# Substitutions in a minibinder against a bacterial AsnC family transcriptional regulator

Target sequence: MSLSLDEIDLQILSLKQADASVSNADLARQIGMAPSAALERVKKLEQKGVIQQYTARLSADLLGLRLLAFIFIKSSEGLGNATVAKQLAKIPDVLELHHIAGDDCYLVKVRASDPQSLIRLMREKMGKIRGILSTKTTIVLETLKETNQLPVPGTL

Starting binder sequence: GREELIKELESLLEEIAKLFGPDAKAEVFFEDGKIKFKITLSFKELDEDGQKFIISVTIALNFDPDDEEELKYLISKLRDFIRRQR

Predicted complex (target, then binder):
């Protein structure tokens, strides 16, 4: 680990990850610091890139994006050629894109409103990418756990 | 019994295939003592420029076909999935 985080840093990360809207005053109180000192700690974590961004988590179901799928993509490209990956990354419906080990080259996570909408996305956006040899789609029957939260060391 | 549950499973899989389109087909087969199924779609118009793009949707489920409780659980989950898409 090239970055050293102390116990206060880890508390801040845990609290911010649980509720990013926590006020600086409330954060400072919970970690036992003056508000100006807590603010400086948070700014340093942001400057070092430990805290990358603040965002809202939306309900896919309430937005009508009720189909979650993972697509394994086989590409004709060699390891050093990322042309297919760059084009996949531009598709807004692609939520995650990973270069994976094994016979398939990429794994993408997509959300769509329904199965026909997914097929249209695949035909109209992925099907236009030269270098894709085949795809294999696995649909999610039920999401039992989905989180972006990371386990913060030493706080649980 | 189990025969009725397997028949219902096959019917649910055909219904799921129809959600993807009229050309989608569900296949049920045994591998290593387990039931697996695959939904396959093929798009012909991608061949015109010498590139063929095949979409394959696969649901691979591993269960003991002699285990009635596992069959009932699977059927329940497939029914829930179908309901959620409508």
């Amino acid at each position: 680990m090239s970055l050293s985080l102390d116990e206060i840093d880890l508390q801040i990360l845990s609290l911010k990850q649980a509720d990013a809207s926590v006020s600086n005053a409330d954060l400072a109180r919970q970690i036992g610091m003056a508000p100006s000192a807590a603010l400086e700690r948070v700014k340093k974590l942001e400057q070092k890139g430990v805290i990358q961004q603040y965002t809202a988590r939306l309900s896919a179901d309430l937005l009508g994006l009720r189909l979650l799928a993972f697509i394994f993509i086989k590409s004709s490209e060699g390891l050093g050629n990322a042309t297919v990956a760059k084009q996949l990354a531009k598709i807004p419906d692609v939520l995650e894109l990973h270069h994976i080990a094994g016979d398939d080259c990429y794994l993408v996570k997509v959300r769509a409103s329904d199965p026909q909408s997914l097929i249209r996305l695949m035909r109209e956006k992925m099907g236009k990418i030269r270098g894709i040899l085949s795809t294999k789609t696995t649909i999610v029957l039920e999401t039992l756990k989905e989180t972006n939260q990371l386990p913060v060391p030493g706080t649980l | 019994g189990r025969e009725e549950l397997i028949k219902e499973l096959e019917s649910l899989l055909e219904e799921i295939a129809k959600l993807f389109g009229p050309d989608a087909k569900a296949e049920v087969f045994f591998e290593d003592g387990k039931i697996k199924f695959k939904i396959t779609l093929s798009f012909k118009e991608l061949d015109e420029d010498g590139q063929k793009f095949i979409i394959s949707v696969t649901i691979a489920l591993n269960f003991d076909p002699d285990d009635e409780e596992e069959l009932k659980y699977l059927i329940s989950k497939l029914r829930d999935f179908i309901r959620r898409q409508r």

All structures and binding outcomes here are computed predictions, and none has been measured in an assay.

## D47->N/F53->V/K77->V/F81->W

With D47->N/F53->V/K77->V/F81->W, predicted binding improves greatly over the starting design. Binder W81 keeps the phenylalanine's packing on target L67, I139 and L141, and adds a hydrogen bond to the V140 backbone, which an indole NH makes possible. V77 gives up a salt bridge with target E142 but now packs on L141 as well as E142. N47 reaches target K128, and V53 rests on I132, whereas F53 lay against G127.

Binder I54 also gains backbone hydrogen bonds to target L133 and T135, extending the pairing between the binder's third strand and the target's strand. No single substitution can be credited, and all four are carried forward.

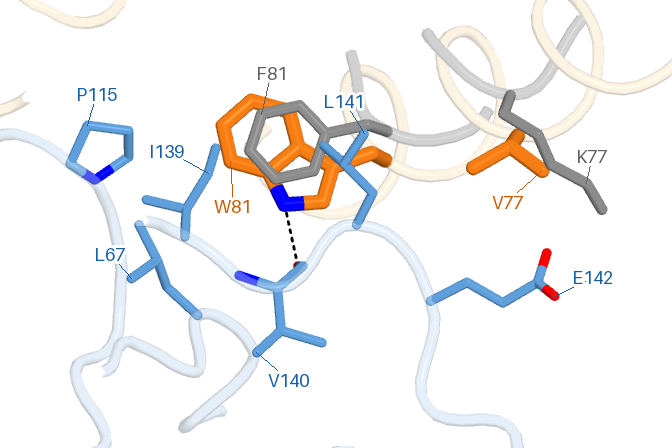
Binder F81->W and K77->V near target L67, I139, V140, L141 and E142, with old side chains in gray, new ones in orange and target residues in blue. The close-ups each come from a single predicted structure, whose polar contacts are dashed; some don't hold up in repeat predictions, and the text doesn't count them.

## I54->L/V57->I/Q85->L

The binder with I54->L/V57->I/Q85->L is predicted to be a comparable hit to the best design so far. Each new side chain adds a little packing: L54 on target S134, I57 on I139 and L85 on R66. Binder I55, however, loses target R123, which may offset these additions. The substitutions are not kept.

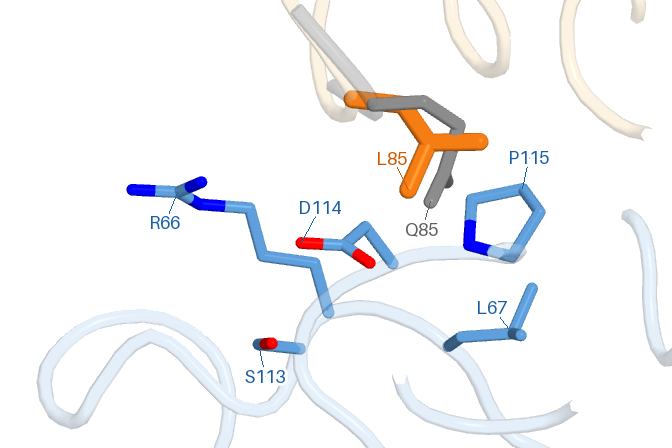
Binder Q85->L beside target R66, L67 and P115.

## I54->Y

The I54->Y mutant's predicted affinity is about the same as that of the best design so far. Binder position 54 holds target L133 and T135 through its backbone with either residue, which probably explains the tolerance. The isoleucine stays for now.

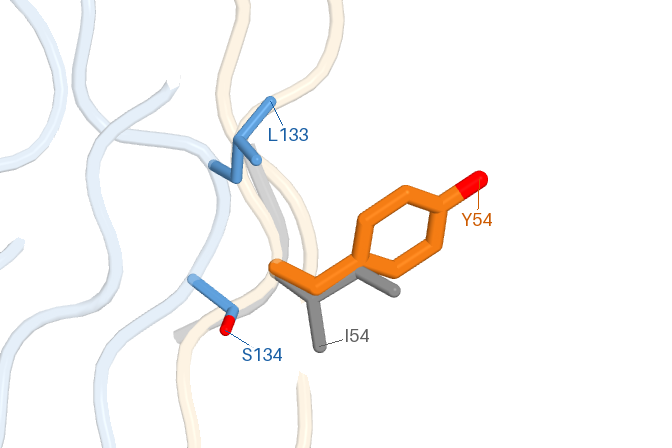
Binder I54->Y beside target L133 and S134.

## E48->D

For E48->D, the model expects binding to hold. This binder loop residue only grazes target K128 with either acid, so shortening it changes little. E48 is retained.

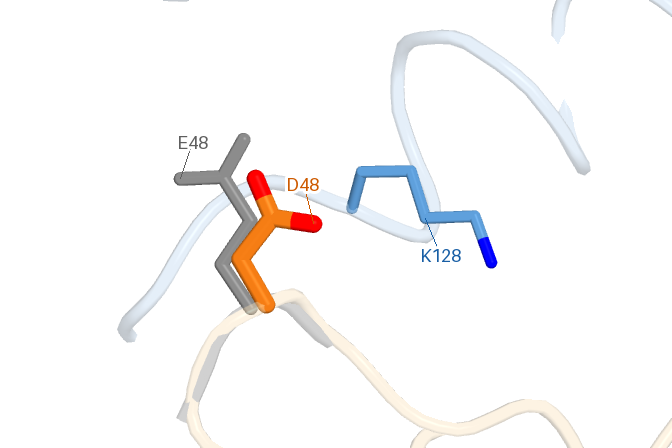
Binder E48->D near target K128.

## F43->L/V53->I/S56->F/R84->H

In the presence of F43->L/V53->I/S56->F/R84->H, predicted binding is greatly diminished. Binder L43 still meets target R123 but no longer covers the hydrophobic I119. F56 keeps the strand pairing, yet lacks the hydroxyl with which serine bonded to the target T135 backbone. I53 moves from target I132 to G127, and binder N47 loses K128. A new hydrogen bond from H84 to target D61 apparently cannot compensate, and the mutant is dropped.

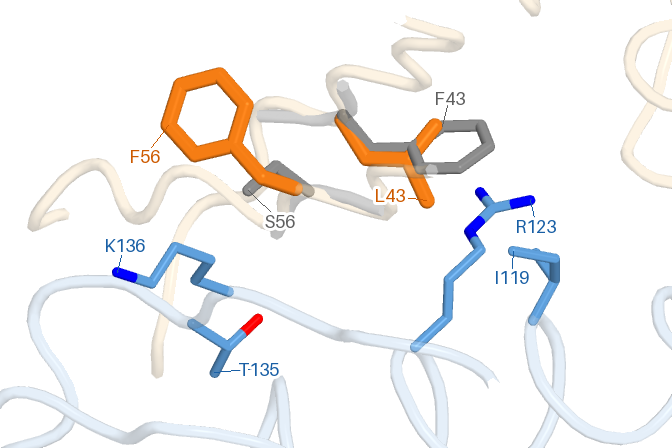
Binder S56->F and F43->L with target I119, R123, T135 and K136.

## T58->E

With T58->E, predicted binding improves over the best design so far. Binder position 58 keeps its backbone hydrogen bond to target T137, while the longer, negatively charged side chain packs on K136 and forms a salt bridge with it. Pairing with this lysine is the likely source of the gain, which comes even though binder V57 loses its packing on T137. E58 is carried forward.

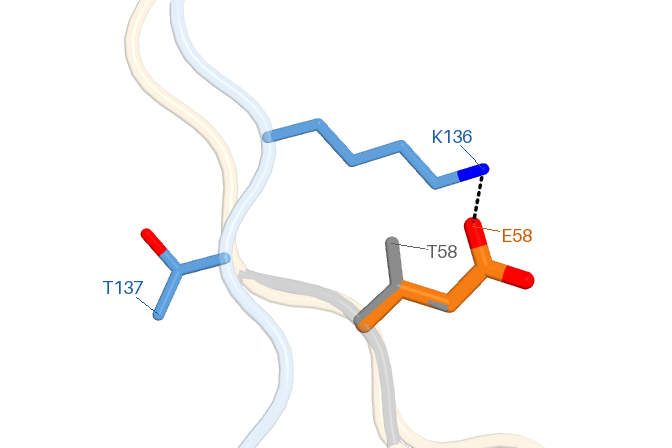
Binder T58->E beside target K136 and T137.

## F20->Y/E45->K/Y73->W

The binder with F20->Y/E45->K/Y73->W is predicted to be a far weaker hit than the best design so far. The complex cannot be modelled with confidence, so only the old contacts offer clues. Binder F20 sat on target P115, I119 and I139, a nonpolar patch that may not accept a hydroxyl. E45 formed salt bridges with target R123 and K128, which a lysine would be expected to repel, and Y73 hydrogen-bonded to target E142. Any of the three could be responsible, and none is kept.

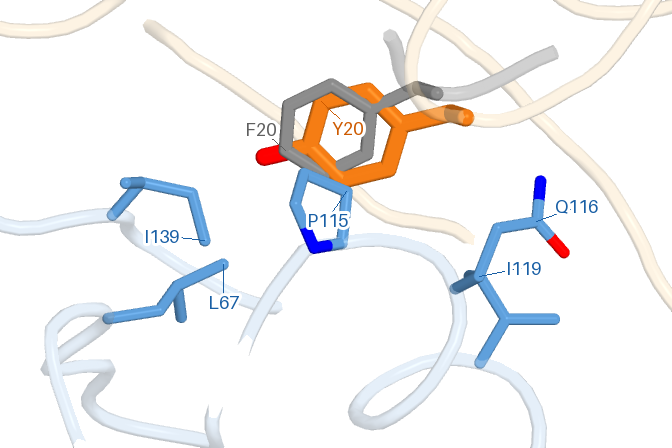
Binder F20->Y with target P115, Q116, I119 and I139.

## F20->A/I55->L/Y73->D

The F20->A/I55->L/Y73->D mutant's predicted affinity is lower than that of the best design so far. Binder A20 is too small to cover target P115, I119 and I139. D73 loses the tyrosine's hydrogen bond to target E142, a residue whose charge it now shares. L55 actually broadens its packing, adding target G127 and T135 to M122 and R123, so the losses at the other two positions are the more plausible cause. The mutant is set aside.

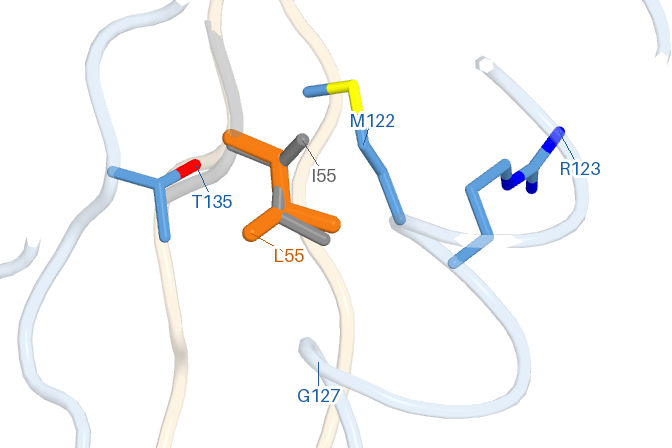
Binder I55->L among target M122, R123, G127 and T135.

## N47->E/E48->Y/I55->D

For N47->E/E48->Y/I55->D, the model expects binding to fall steeply. Binder I55 packed on target M122 and R123, whereas D55 merely brushes T135. A short, charged side chain is probably a poor match for this largely nonpolar site. E47 makes no stable contact despite the positive charge of target K128, and Y48 hardly reaches G127. Binder E45 and D49 also disengage from target R123 and R130, respectively, suggesting that the whole region loosens. None of the substitutions is kept.

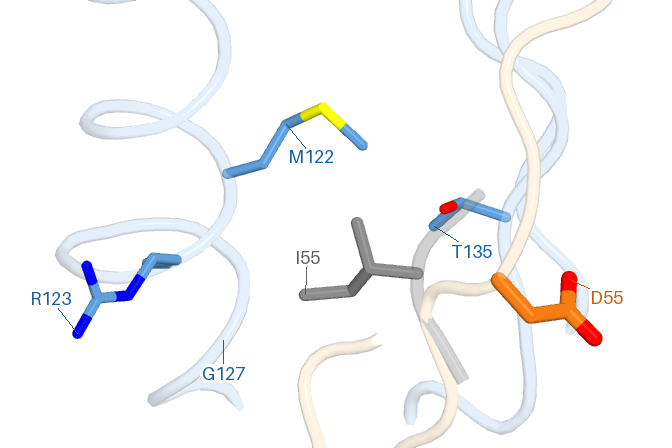
Binder I55->D among target M122, R123, G127 and T135.

## I54->L/I55->D/S56->Y/E58->D

In the presence of I54->L/I55->D/S56->Y/E58->D, predicted binding is sharply diminished. All four substitutions lie in the binder's third strand, and the backbone hydrogen bonds from these positions to target L133, T135 and T137 disappear. D55 again fails to pack on target M122, and the shorter D58 forms no salt bridge with K136. L54 was tolerated in an earlier mutant, so suspicion falls on the other three, particularly the recurring D55. The mutant is dropped.

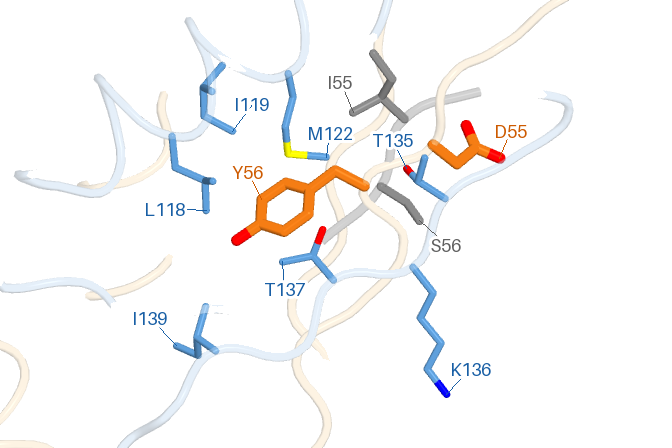
Binder S56->Y and I55->D with target M122, T135, K136 and T137.

## I54->Y/I55->F/Q85->M

With I54->Y/I55->F/Q85->M, predicted binding improves over the best design so far. Binder F55 leaves target R123 and spreads across M122, M126, G127 and T135, where its ring suits the methionines and the room left by glycine. M85, in the binder's second helix, adds target R66 and L67 to the glutamine's contact with P115. Y54 packs on target S134.

Binder F43 also gains target M122, and V57 gains T137 and I139, although E58 loses its salt bridge with K136. Since I54->Y alone made little difference earlier, F55 and M85 are the likelier contributors, but their effects cannot be separated. All three are carried forward.

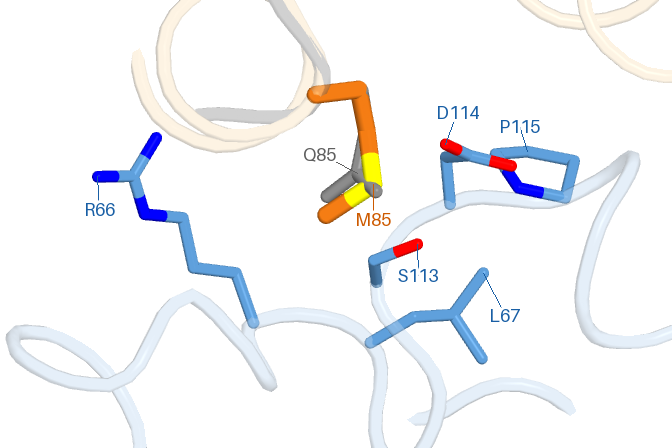
Binder Q85->M beside target R66, L67 and P115.

## L46->D/E48->G/Y54->L/R84->E

The binder with L46->D/E48->G/Y54->L/R84->E is predicted to be a weaker hit than the best design so far. Binder L54 reproduces the tyrosine's contacts, and positions 46 and 48 were only marginally engaged. The clearest change is at E84, which still packs on target R66 but loses the arginine's hydrogen bonds to R66 and the L141 backbone. Binder N47 also loses target K128, perhaps because both of its neighbours change. Either loss could matter, and the mutant is not kept.

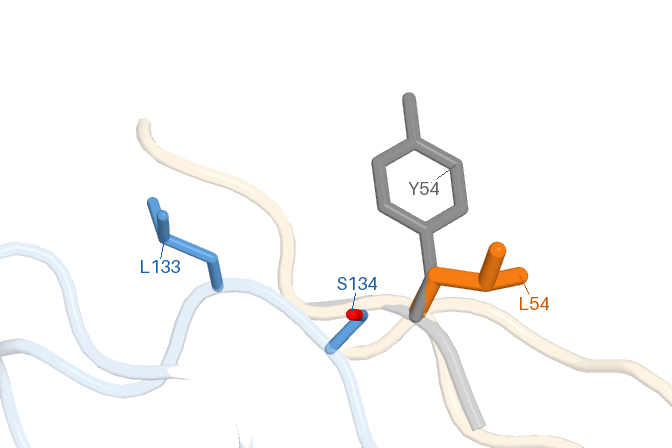
Binder Y54->L beside target L133 and S134.

## E27->S/E48->D/D49->A

The E27->S/E48->D/D49->A mutant's predicted affinity roughly matches that of the best design so far. Binder position 27 has no lasting contact with the target, and position 48 remains peripheral. A49 gives up a salt bridge with target R130 but still packs against it. The substitutions are not adopted.

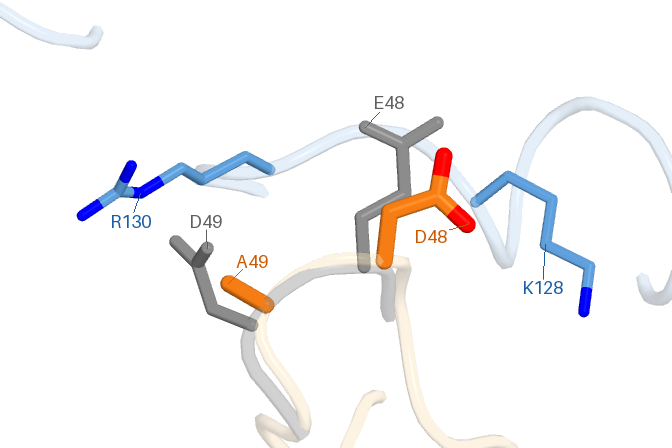
Binder D49->A and E48->D near target K128 and R130.

## L19->M/F43->I/V53->W/L61->M

For L19->M/F43->I/V53->W/L61->M, the model expects binding to fall substantially. Binder W53 leaves target I132 for M122, G127 and T135, the surface used by F55, and the adjacent Y54 loses its backbone hydrogen bonds to L133 and T135. The bulky indole may be prying open this end of the paired strands. I43 loses target I119 and M122, M19 trades a backbone hydrogen bond to Q116 for packing on P115, and M61 stays on L141. The mutant is dropped.

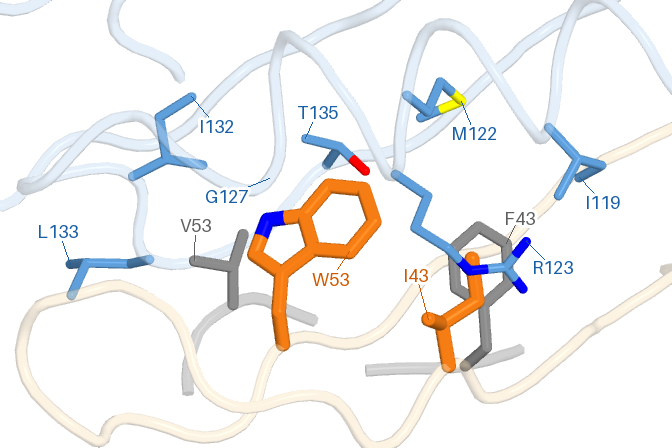
Binder V53->W and F43->I with target I119, M122, G127, I132 and T135.

## F43->I

In the presence of F43->I alone, predicted binding is diminished. Binder I43, in the second strand, keeps target I119 and R123 but no longer reaches M122, and binder N47 loses target K128. The broader aromatic ring probably covers this target helix better and steadies the rest of the binder strand. The decline is smaller than in the preceding mutant, implying that the other substitutions there also cost something. F43 stays.

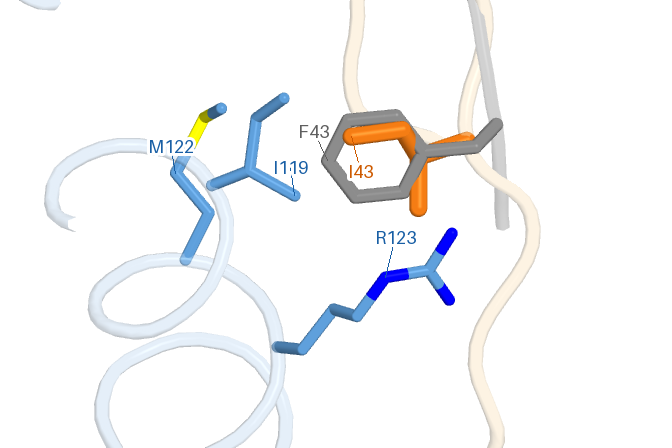
Binder F43->I against target I119, M122 and R123.

## D49->A

With D49->A alone, predicted binding holds steady against the best design so far. The binder again loses its salt bridge with target R130 while keeping the packing. This loop-to-loop charge pair seems to contribute little, perhaps because water competes for it. D49 is retained.

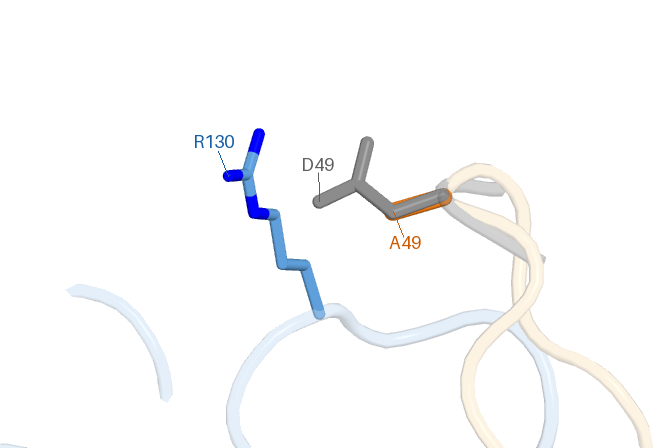
Binder D49->A beside target R130.

## L19->F/F20->H/F55->S/W81->V

The binder with L19->F/F20->H/F55->S/W81->V is predicted to be a much weaker hit than the best design so far. Binder S55 hydrogen-bonds to target T135 but abandons M122, M126 and G127. V81 keeps only target L141, losing I139 and the hydrogen bond to V140. F19 and H20 both lose backbone hydrogen bonds to target Q116, though H20 still packs on P115 and I139. Shrinking two large hydrophobic side chains at once probably accounts for much of the decline. None of the substitutions is kept.

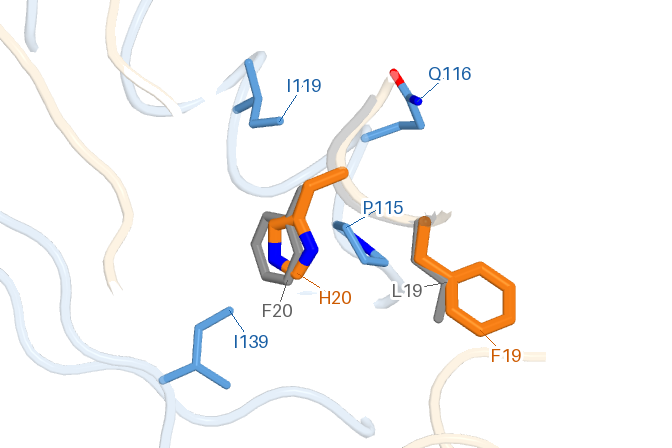
Binder F20->H and L19->F with target P115, Q116, I119 and I139.

## The final design

The best design overall carries D47->N/F53->V/I54->Y/I55->F/T58->E/K77->V/F81->W/Q85->M. Its interface is modelled with confidence, and it is predicted to bind far better than the starting design.

Final binder sequence: GREELIKELESLLEEIAKLFGPDAKAEVFFEDGKIKFKITLSFKELNEDGQKVYFSVEIALNFDPDDEEELKYLISVLRDWIRRMR

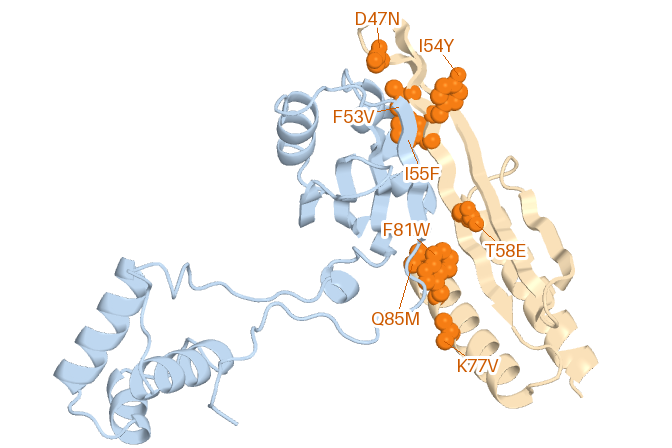
The whole final complex, with the target in pale blue, the binder in pale orange and side chains that differ from the start as orange spheres.

## What the predictions favor against this target

The predictions favor a binder strand, here residues 54 to 58, paired backbone to backbone with target L133, T135 and T137. Position 54 accepts isoleucine, leucine or tyrosine. The best designs have valine at 53 and serine at 56, and glutamate outperforms threonine at 58, opposite target K136, although its salt bridge does not persist.

Large nonpolar side chains are favored on both sides of this strand. Binder F43 and F55 cover the target helix around I119, M122 and M126, while F20, W81 and M85 together cover L67, P115, I139 and L141, with V77 also on L141. Of these, only F43 is tested alone. Polar support comes from binder E45, N47, Y73 and R84, facing target R123, K128, E142 and R66, respectively, whereas loop positions 48 and 49 tolerate the single substitutions tried.

The predictions disfavor a smaller side chain at binder position 43. With less certainty, because these changes came in combination, they also disfavor small polar or charged residues at 55, bulk at 53 or 56, any replacement tried for F20, shrinking W81, and charge reversal at 45 or 84.